Substitutions in a minibinder against an ArsR/SmtB family transcription factor

This site poses a problem of mixed chemistry: its helices carry aromatic and aliphatic side chains alongside charged ones, and a binder must cover the surface while paying for any polar group it takes out of water. The target is a metalloregulator of the ArsR/SmtB transcription factor family, and the binder has 63 residues and three helices.

Target sequence: MRIFDILGDPVRRRILELLGTREMSAGELVEAIRGEFGISQPAVSQHLRVLREGGLSVVRAEAQRRLYTLRAEPLAEIEAWLAGFHTKPAKASDKKLRKEAKHGKKRKKHKAALAHLPKVPKRRKSKS

Starting binder: MLRISRKGFKRLRRRHGGPQGEVLDWLYRQANSRPESSFSPVELLLARALREAVEEEEEEEEN

Co-folded model of the target and the binder:
């Protein structure tokens, strides 16, 4: 929920795109964003603070520079939100649970092949 | 290239406005603008999750 407030802003989305390619110094981020969006340096710094406080970046000192790196953990909320469109038990599981309590029955199991697409067979089935 | 159905995406997008819709547009544009080999692991995870959600949307529509 909070992640969508942070990323509803196009400047913050653009900062994440830049950090997704490599780590960058504060100066590099300010120059890129100020040139692209025409906002002030303090405004860019405010966006960086929002992202850091939201857990989407960390900063480390290197020599006389501060380097920002993307932290992807909060983006898991977006992935979970997308996955929830079909993992809600009230809906997606109905079709699979037609076979009574699946553990009471052992197995009629040809389902090993098909039942494992949505979730269990998260192996990279495809080699790509 | 990660392929995400435009019709399915428009249907999903219609269900979600505001900041959620902005994020959906952003993810769709990212998935369609670059080859998969250029994605970070998180970008790839999100793009694949979006494709699955869009594919589920299309399957419901076909029936």
């Amino acid at each position: 929920m909070r992640i969508f407030d942070i990323l509803g802003d196009p400047v913050r989305r653009r900062i994440l795109e830049l950090l997704g390619t490599r780590e960058m110094s504060a100066g590099e981020l300010v120059e890129a964003i100020r040139g692209e969006f025409g906002i002030s340096q303090p405004a860019v710094s405010q966006h960086l603070r929002v992202l850091r406080e939201g857990g989407l970046s960390v900063v480390r000192a290197e020599a006389q520079r501060r380097l920002y790196t993307l932290r992807a953990e909060p983006l898991a909320e977006i992935e979970a939100w997308l996955a929830g469109f079909h993992t809600k038990p009230a809906k997606a599981s109905d079709k699979k649970l037609r076979k009574e309590a699946k553990h009471g029955k052992k197995r009629k199991k040809h389902k090993a092949a098909l039942a494992h697409l949505p979730k269990v067979p998260k192996r990279r089935k495809s080699k790509s | 290239m990660l392929r995400i159905s435009r019709k399915g995406f428009k249907r999903l997008r219609r269900r979600h406005g505001g900041p959620q819709g902005e994020v959906l547009d952003w993810l769709y544009r990212q998935a369609n603008s670059r080859p998969e080999s250029s994605f970070s692991p998180v970008e790839l995870l999100l793009a694949r999750a979006l494709r699955e959600a869009v594919e589920e949307e299309e399957e419901e529509e076909e029936n």

Every structure and outcome here comes from computational prediction, and none has been confirmed by experiment. Each candidate makes substitutions in the parent sequence, the best binder so far, and is compared with it.

Q: Binder Glu43, in helix 3, has no stable contact with the target. Does the Glu43→Leu candidate lose or gain predicted affinity?

A: It gains predicted affinity and becomes the parent sequence. Leu43 rests against target Glu17, the binder shifts, and binder Ser40 meets target Gly20. Removing a negative charge near Glu17 may relieve repulsion while adding nonpolar surface.

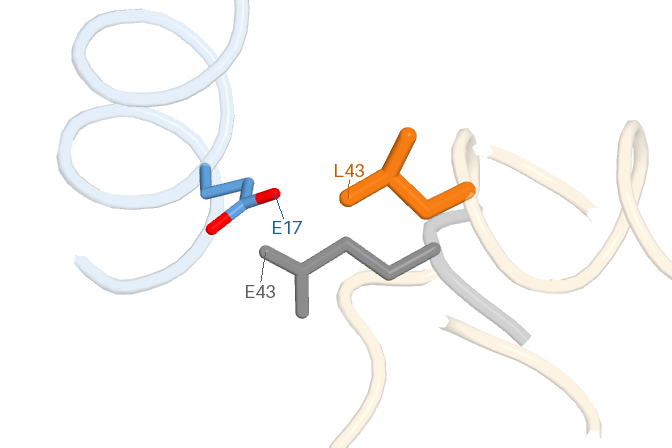
Glu43→Leu beside target Glu17, with the old side chain gray, the new one orange and the target residue blue. Throughout, dashed lines are the polar contacts of just the one model drawn; the text counts only contacts that most of the models share.

Q: In binder helix 2, Pro19 lies against target Phe4, and Glu22 forms a salt bridge with target Arg13. Would Pro19→Ala with Glu22→Ala help or hurt the modelled interaction?

A: Neither, really, so the parent sequence stays. Ala19 still meets Phe4, while Ala22 only grazes target Gly8 and Arg13. The salt bridge seems dispensable, although the two substitutions could offset each other.

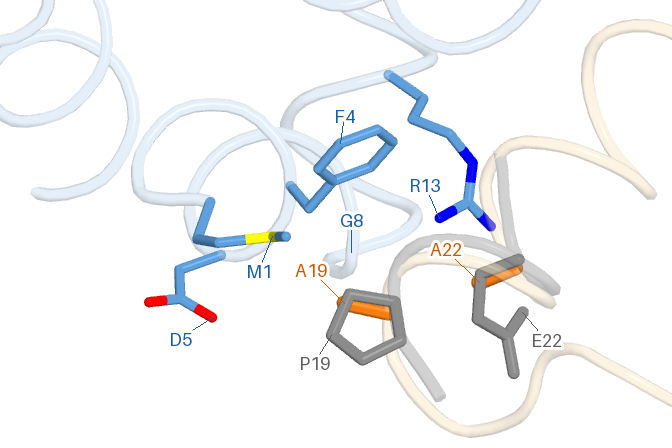
Pro19→Ala and Glu22→Ala, with target Phe4, Gly8 and Arg13.

Q: Asn63, the binder's last residue, makes no lasting target contact. Would Asn63→Gln be a gain or a loss for predicted binding?

A: Neither one, and it is not kept. The longer amide also finds no steady partner.

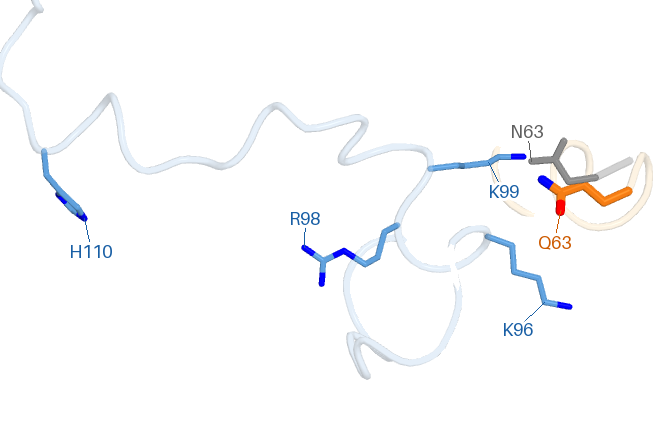
Asn63→Gln, with target Lys96, Arg98, Lys99 and His110.

Q: Binder Val23, in helix 2, sits against target Phe4, Leu7 and Ile78, while binder Glu52, in helix 3, brushes target His86. Is predicted binding preserved, improved or reduced following Val23→Ile and Glu52→Arg?

A: Improved, and both enter the parent sequence. Ile23 meets the same nonpolar residues, and Arg52 has no stable contact. An extra methyl group may fill the hydrophobic patch better, but the charge reversal could also matter, and neither is tested alone.

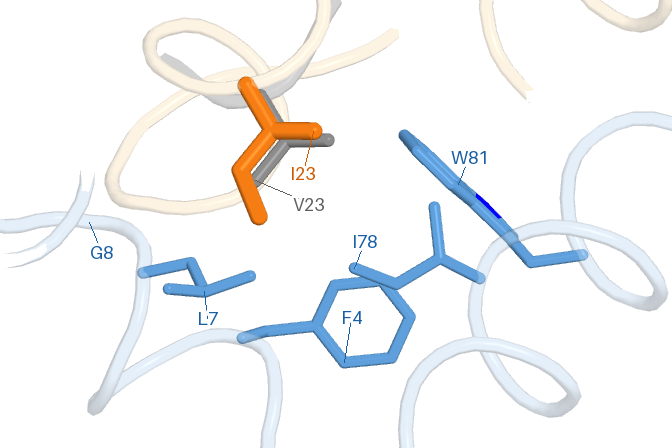
Val23→Ile, with target Phe4, Leu7, Ile78 and Trp81.

Q: Binder Leu12, in helix 1, leans on target Phe85. Is Leu12→Ile expected to make a weaker binder?

A: Not weaker; it is predicted to be stronger, in fact, and is carried forward. Ile12 still touches Phe85, but the binder repositions: its Pro19 reaches target Asp5, and its Val42 leaves target Ala72. The two side chains are isomers, so shape probably accounts for the better fit.

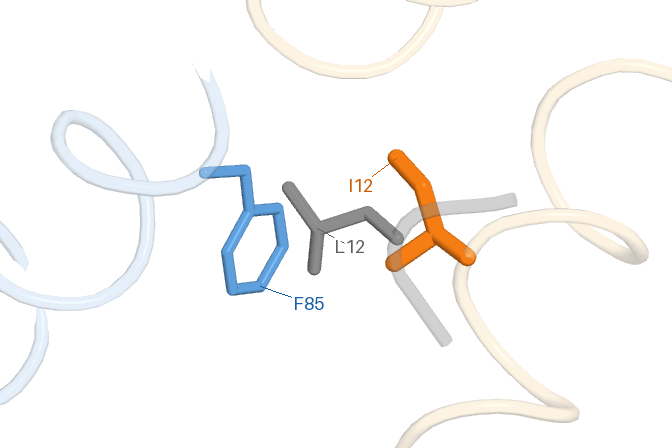
Leu12→Ile beside target Phe85.

Q: Binder Glu60, late in helix 3, grazes target His86, and binder Asn63 has no steady partner. With Glu60→Arg and Asn63→Phe, is the candidate predicted to hold on as well as before?

A: Yes, about as well, and the parent sequence stands. Although the binder shifts, neither new side chain settles on the target.

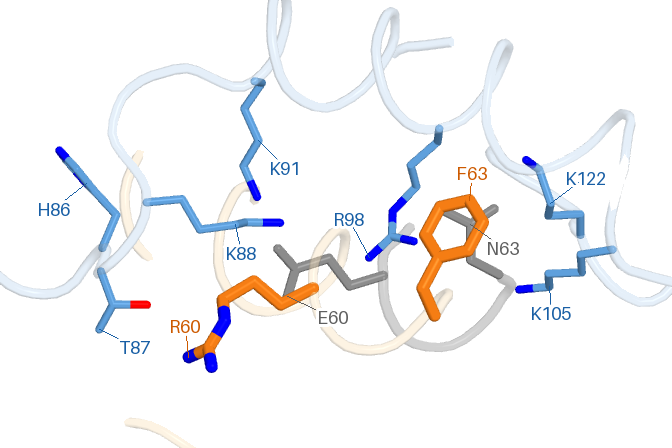
Glu60→Arg and Asn63→Phe, with target residues including His86, Thr87 and Lys88.

Q: Binder Leu46, in helix 3, lies against target Ile78 and Glu79, while binder Asn63 remains unengaged. Does a candidate with Leu46→Lys and Asn63→Lys lose or gain predicted affinity?

A: It loses a great deal of predicted affinity and is dropped. Lys46 touches target Leu75, Ile78 and Glu79, even forming a salt bridge with the last. Among other rearrangements, binder Trp26 loses target Leu16 and binder Leu45 loses target Glu79. Placing a charge among nonpolar groups probably costs more than the bridge repays. Position 63 tolerates other substitutions, which points to Lys46 without isolating it.

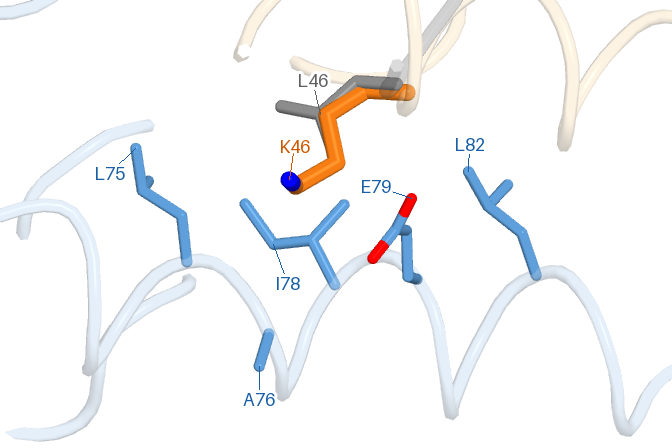
Leu46→Lys, with target Leu75, Ile78, Glu79 and Leu82.

Q: Binder Glu60 has only its glancing contact with target His86. Would Glu60→Ala help or hurt the computed interaction?

A: Neither, really, and the parent sequence is unchanged. Ala60 has no stable contact, suggesting that the brush with His86 is worth little.

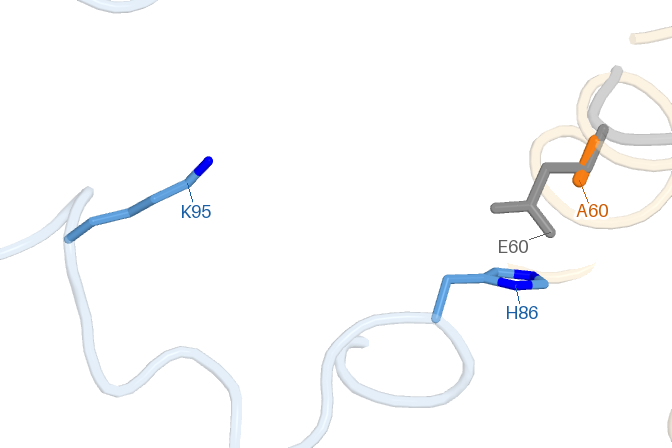
Glu60→Ala, with target His86 and Lys95.

Q: Binder Gln30, in helix 2, hydrogen-bonds to target Glu17. Would Gln30→Phe be a gain or a loss for predicted binding?

A: A loss, so Gln30 stays. Phe30 finds no steady contact, and the binder shifts, bringing its Val42 against target Ala72. A phenyl ring cannot replace the hydrogen bond and is probably a poor neighbor for a carboxylate.

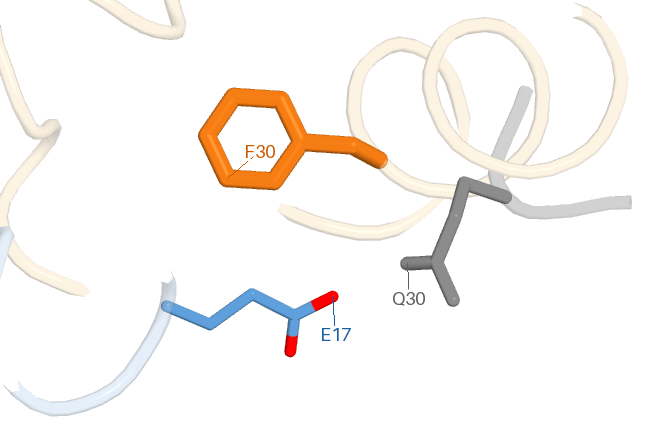
Gln30→Phe, with target Glu17.

Q: Binder Trp26, in helix 2, spans target Arg13, Leu16 and Glu17 and hydrogen-bonds to Glu17. Is predicted binding preserved, improved or reduced following Trp26→Glu?

A: Greatly reduced, and the candidate is discarded. Glu26 touches only Arg13, and binder Leu24 loses target Phe85. The likely cause is the loss of the indole's broad face and hydrogen-bond donor, perhaps worsened by a new negative charge near Glu17.

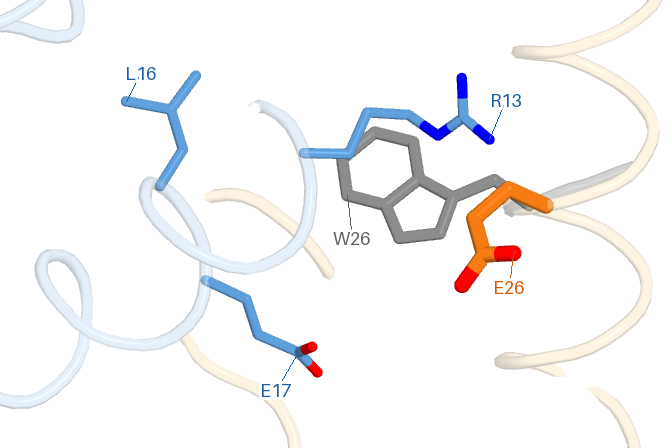
Trp26→Glu, with target Arg13, Leu16 and Glu17.

Q: Binder Ile12 rests on target Phe85. Does Ile12→Thr make a weaker binder in the prediction?

A: Yes, a far weaker predicted binder, so Ile12 stays. Thr12 still meets Phe85, but the binder moves, with its Pro19 leaving target Asp5 and its helix 3 gaining contacts at target Ala72 and Leu75. Threonine branches like isoleucine but is smaller and polar, so branching apparently needs hydrophobic bulk with it.

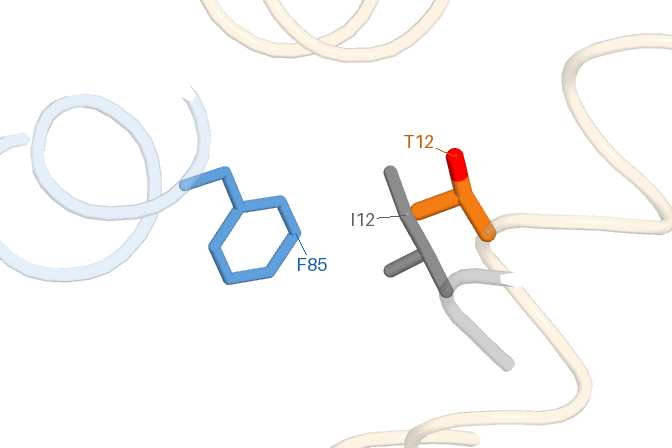
Ile12→Thr beside target Phe85.

Q: Binder Gln20, in helix 2, contacts target Phe4 and Trp81. Is the Gln20→Leu candidate expected to hold on as well as before?

A: No, it is predicted to hold on less well and is not kept. Leu20 touches the same rings, so the contacts do not explain the loss. Aromatic neighbors do not guarantee that a more hydrophobic residue helps.

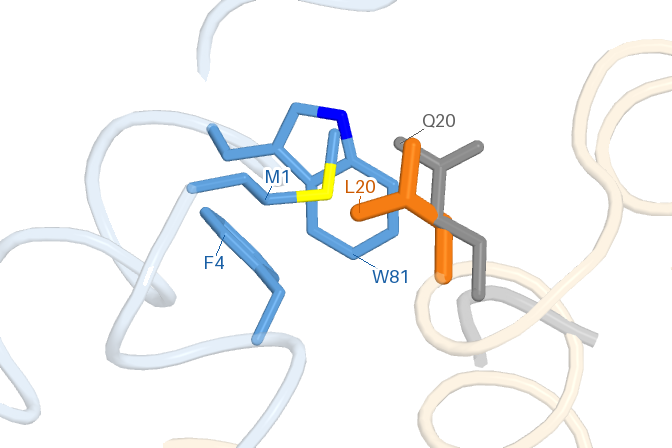
Gln20→Leu, with target Met1, Phe4 and Trp81.

Q: Binder Gln30 donates its hydrogen bond to target Glu17. Does Gln30→His lose or gain predicted affinity?

A: Neither gain nor loss, and Gln30 remains. His30 rests against Glu17 without that bond, and binder Pro19 loses target Asp5. Set beside phenylalanine, this suggests that a polar residue in contact with Glu17 is enough.

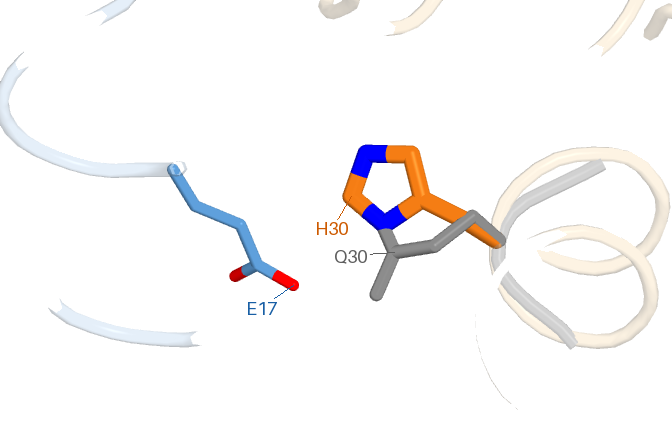
Gln30→His, with target Glu17.

Q: Binder Asn63 still lacks a stable contact. Would Asn63→Leu help or hurt the modelled interaction?

A: Neither, really, and it is not adopted. Leu63 is equally unengaged. Elsewhere, binder Glu22 gains target Gly8 and binder Val42 loses target Leu70, with no evident net effect.

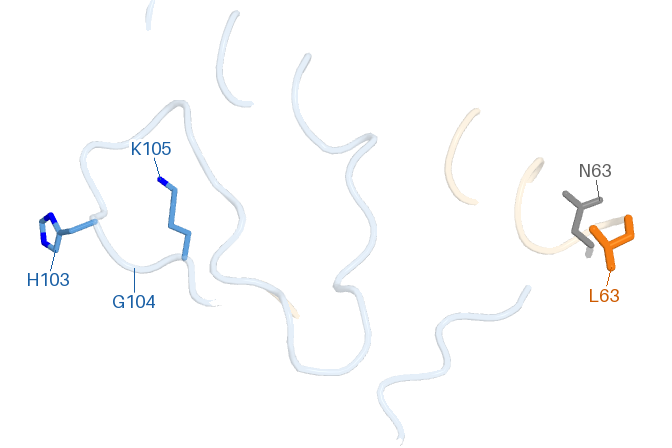
Asn63→Leu, with target His103, Gly104 and Lys105.

Q: In binder helix 3, Glu56 touches and hydrogen-bonds to target His86, which Glu60 merely skims. Would Glu56→Ala with Glu60→Ala be a gain or a loss for predicted binding?

A: Neither one, so the parent sequence stays. Ala56 still touches His86, while Ala60 has no steady contact. The hydrogen bond seems to add little, perhaps because water competes for it.

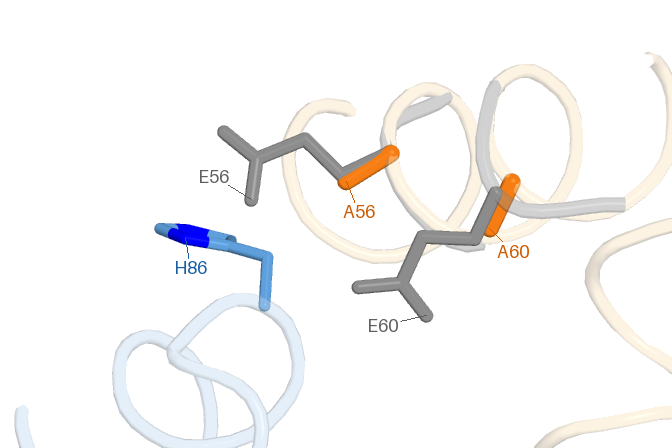
Glu56→Ala and Glu60→Ala, with target His86 and the old binder laid onto the new pose.

Q: Binder Val42, in helix 3, sits against target Leu70 and Leu75. Is predicted binding preserved, improved or reduced following Val42→Ile?

A: Reduced, and Val42 is retained. Ile42 keeps Leu75 but trades Leu70 for target Ala72 as the binder shifts. The larger side chain may not fit where valine does.

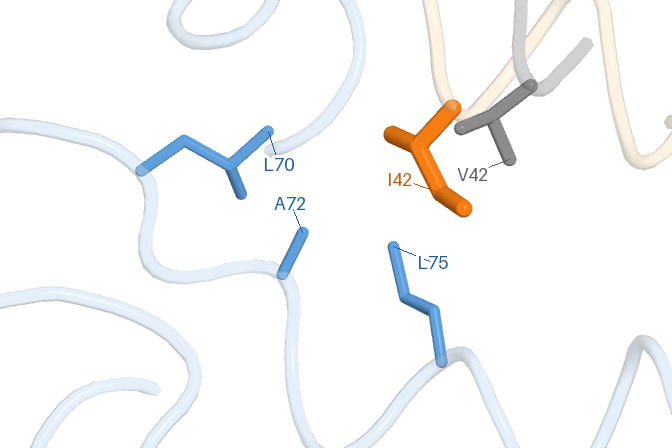
Val42→Ile, with target Leu70, Ala72 and Leu75.

The best design overall carries Leu12→Ile, Val23→Ile, Glu43→Leu and Glu52→Arg. Its predicted binding is far better than that of the starting binder, and its interface is modelled with confidence.

Final binder: MLRISRKGFKRIRRRHGGPQGEILDWLYRQANSRPESSFSPVLLLLARALRRAVEEEEEEEEN

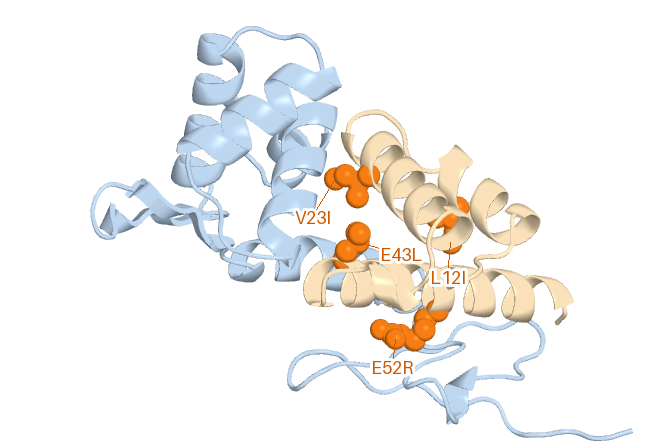
The final complex, with the target pale blue, the binder pale orange and side chains that differ from the start as orange spheres.

The predictions favor a nonpolar core: binder Ile12 on target Phe85, binder Ile23 against target Phe4, Leu7 and Ile78, binder Val42 on target Leu70 and Leu75, and binder Leu46 on target Ile78. Near target Glu17, they favor tryptophan at binder position 26 and polar glutamine or histidine at 30. Leucine is preferred to glutamate at binder position 43, although its Glu17 contact does not persist in the final model.

They disfavor charge at binder position 26 and probably 46, a small polar residue at 12, phenylalanine at 30, leucine in place of glutamine at 20, and extra bulk at 42. The substitutions tried at binder positions 19, 22, 56, 60 and 63 make little predicted difference.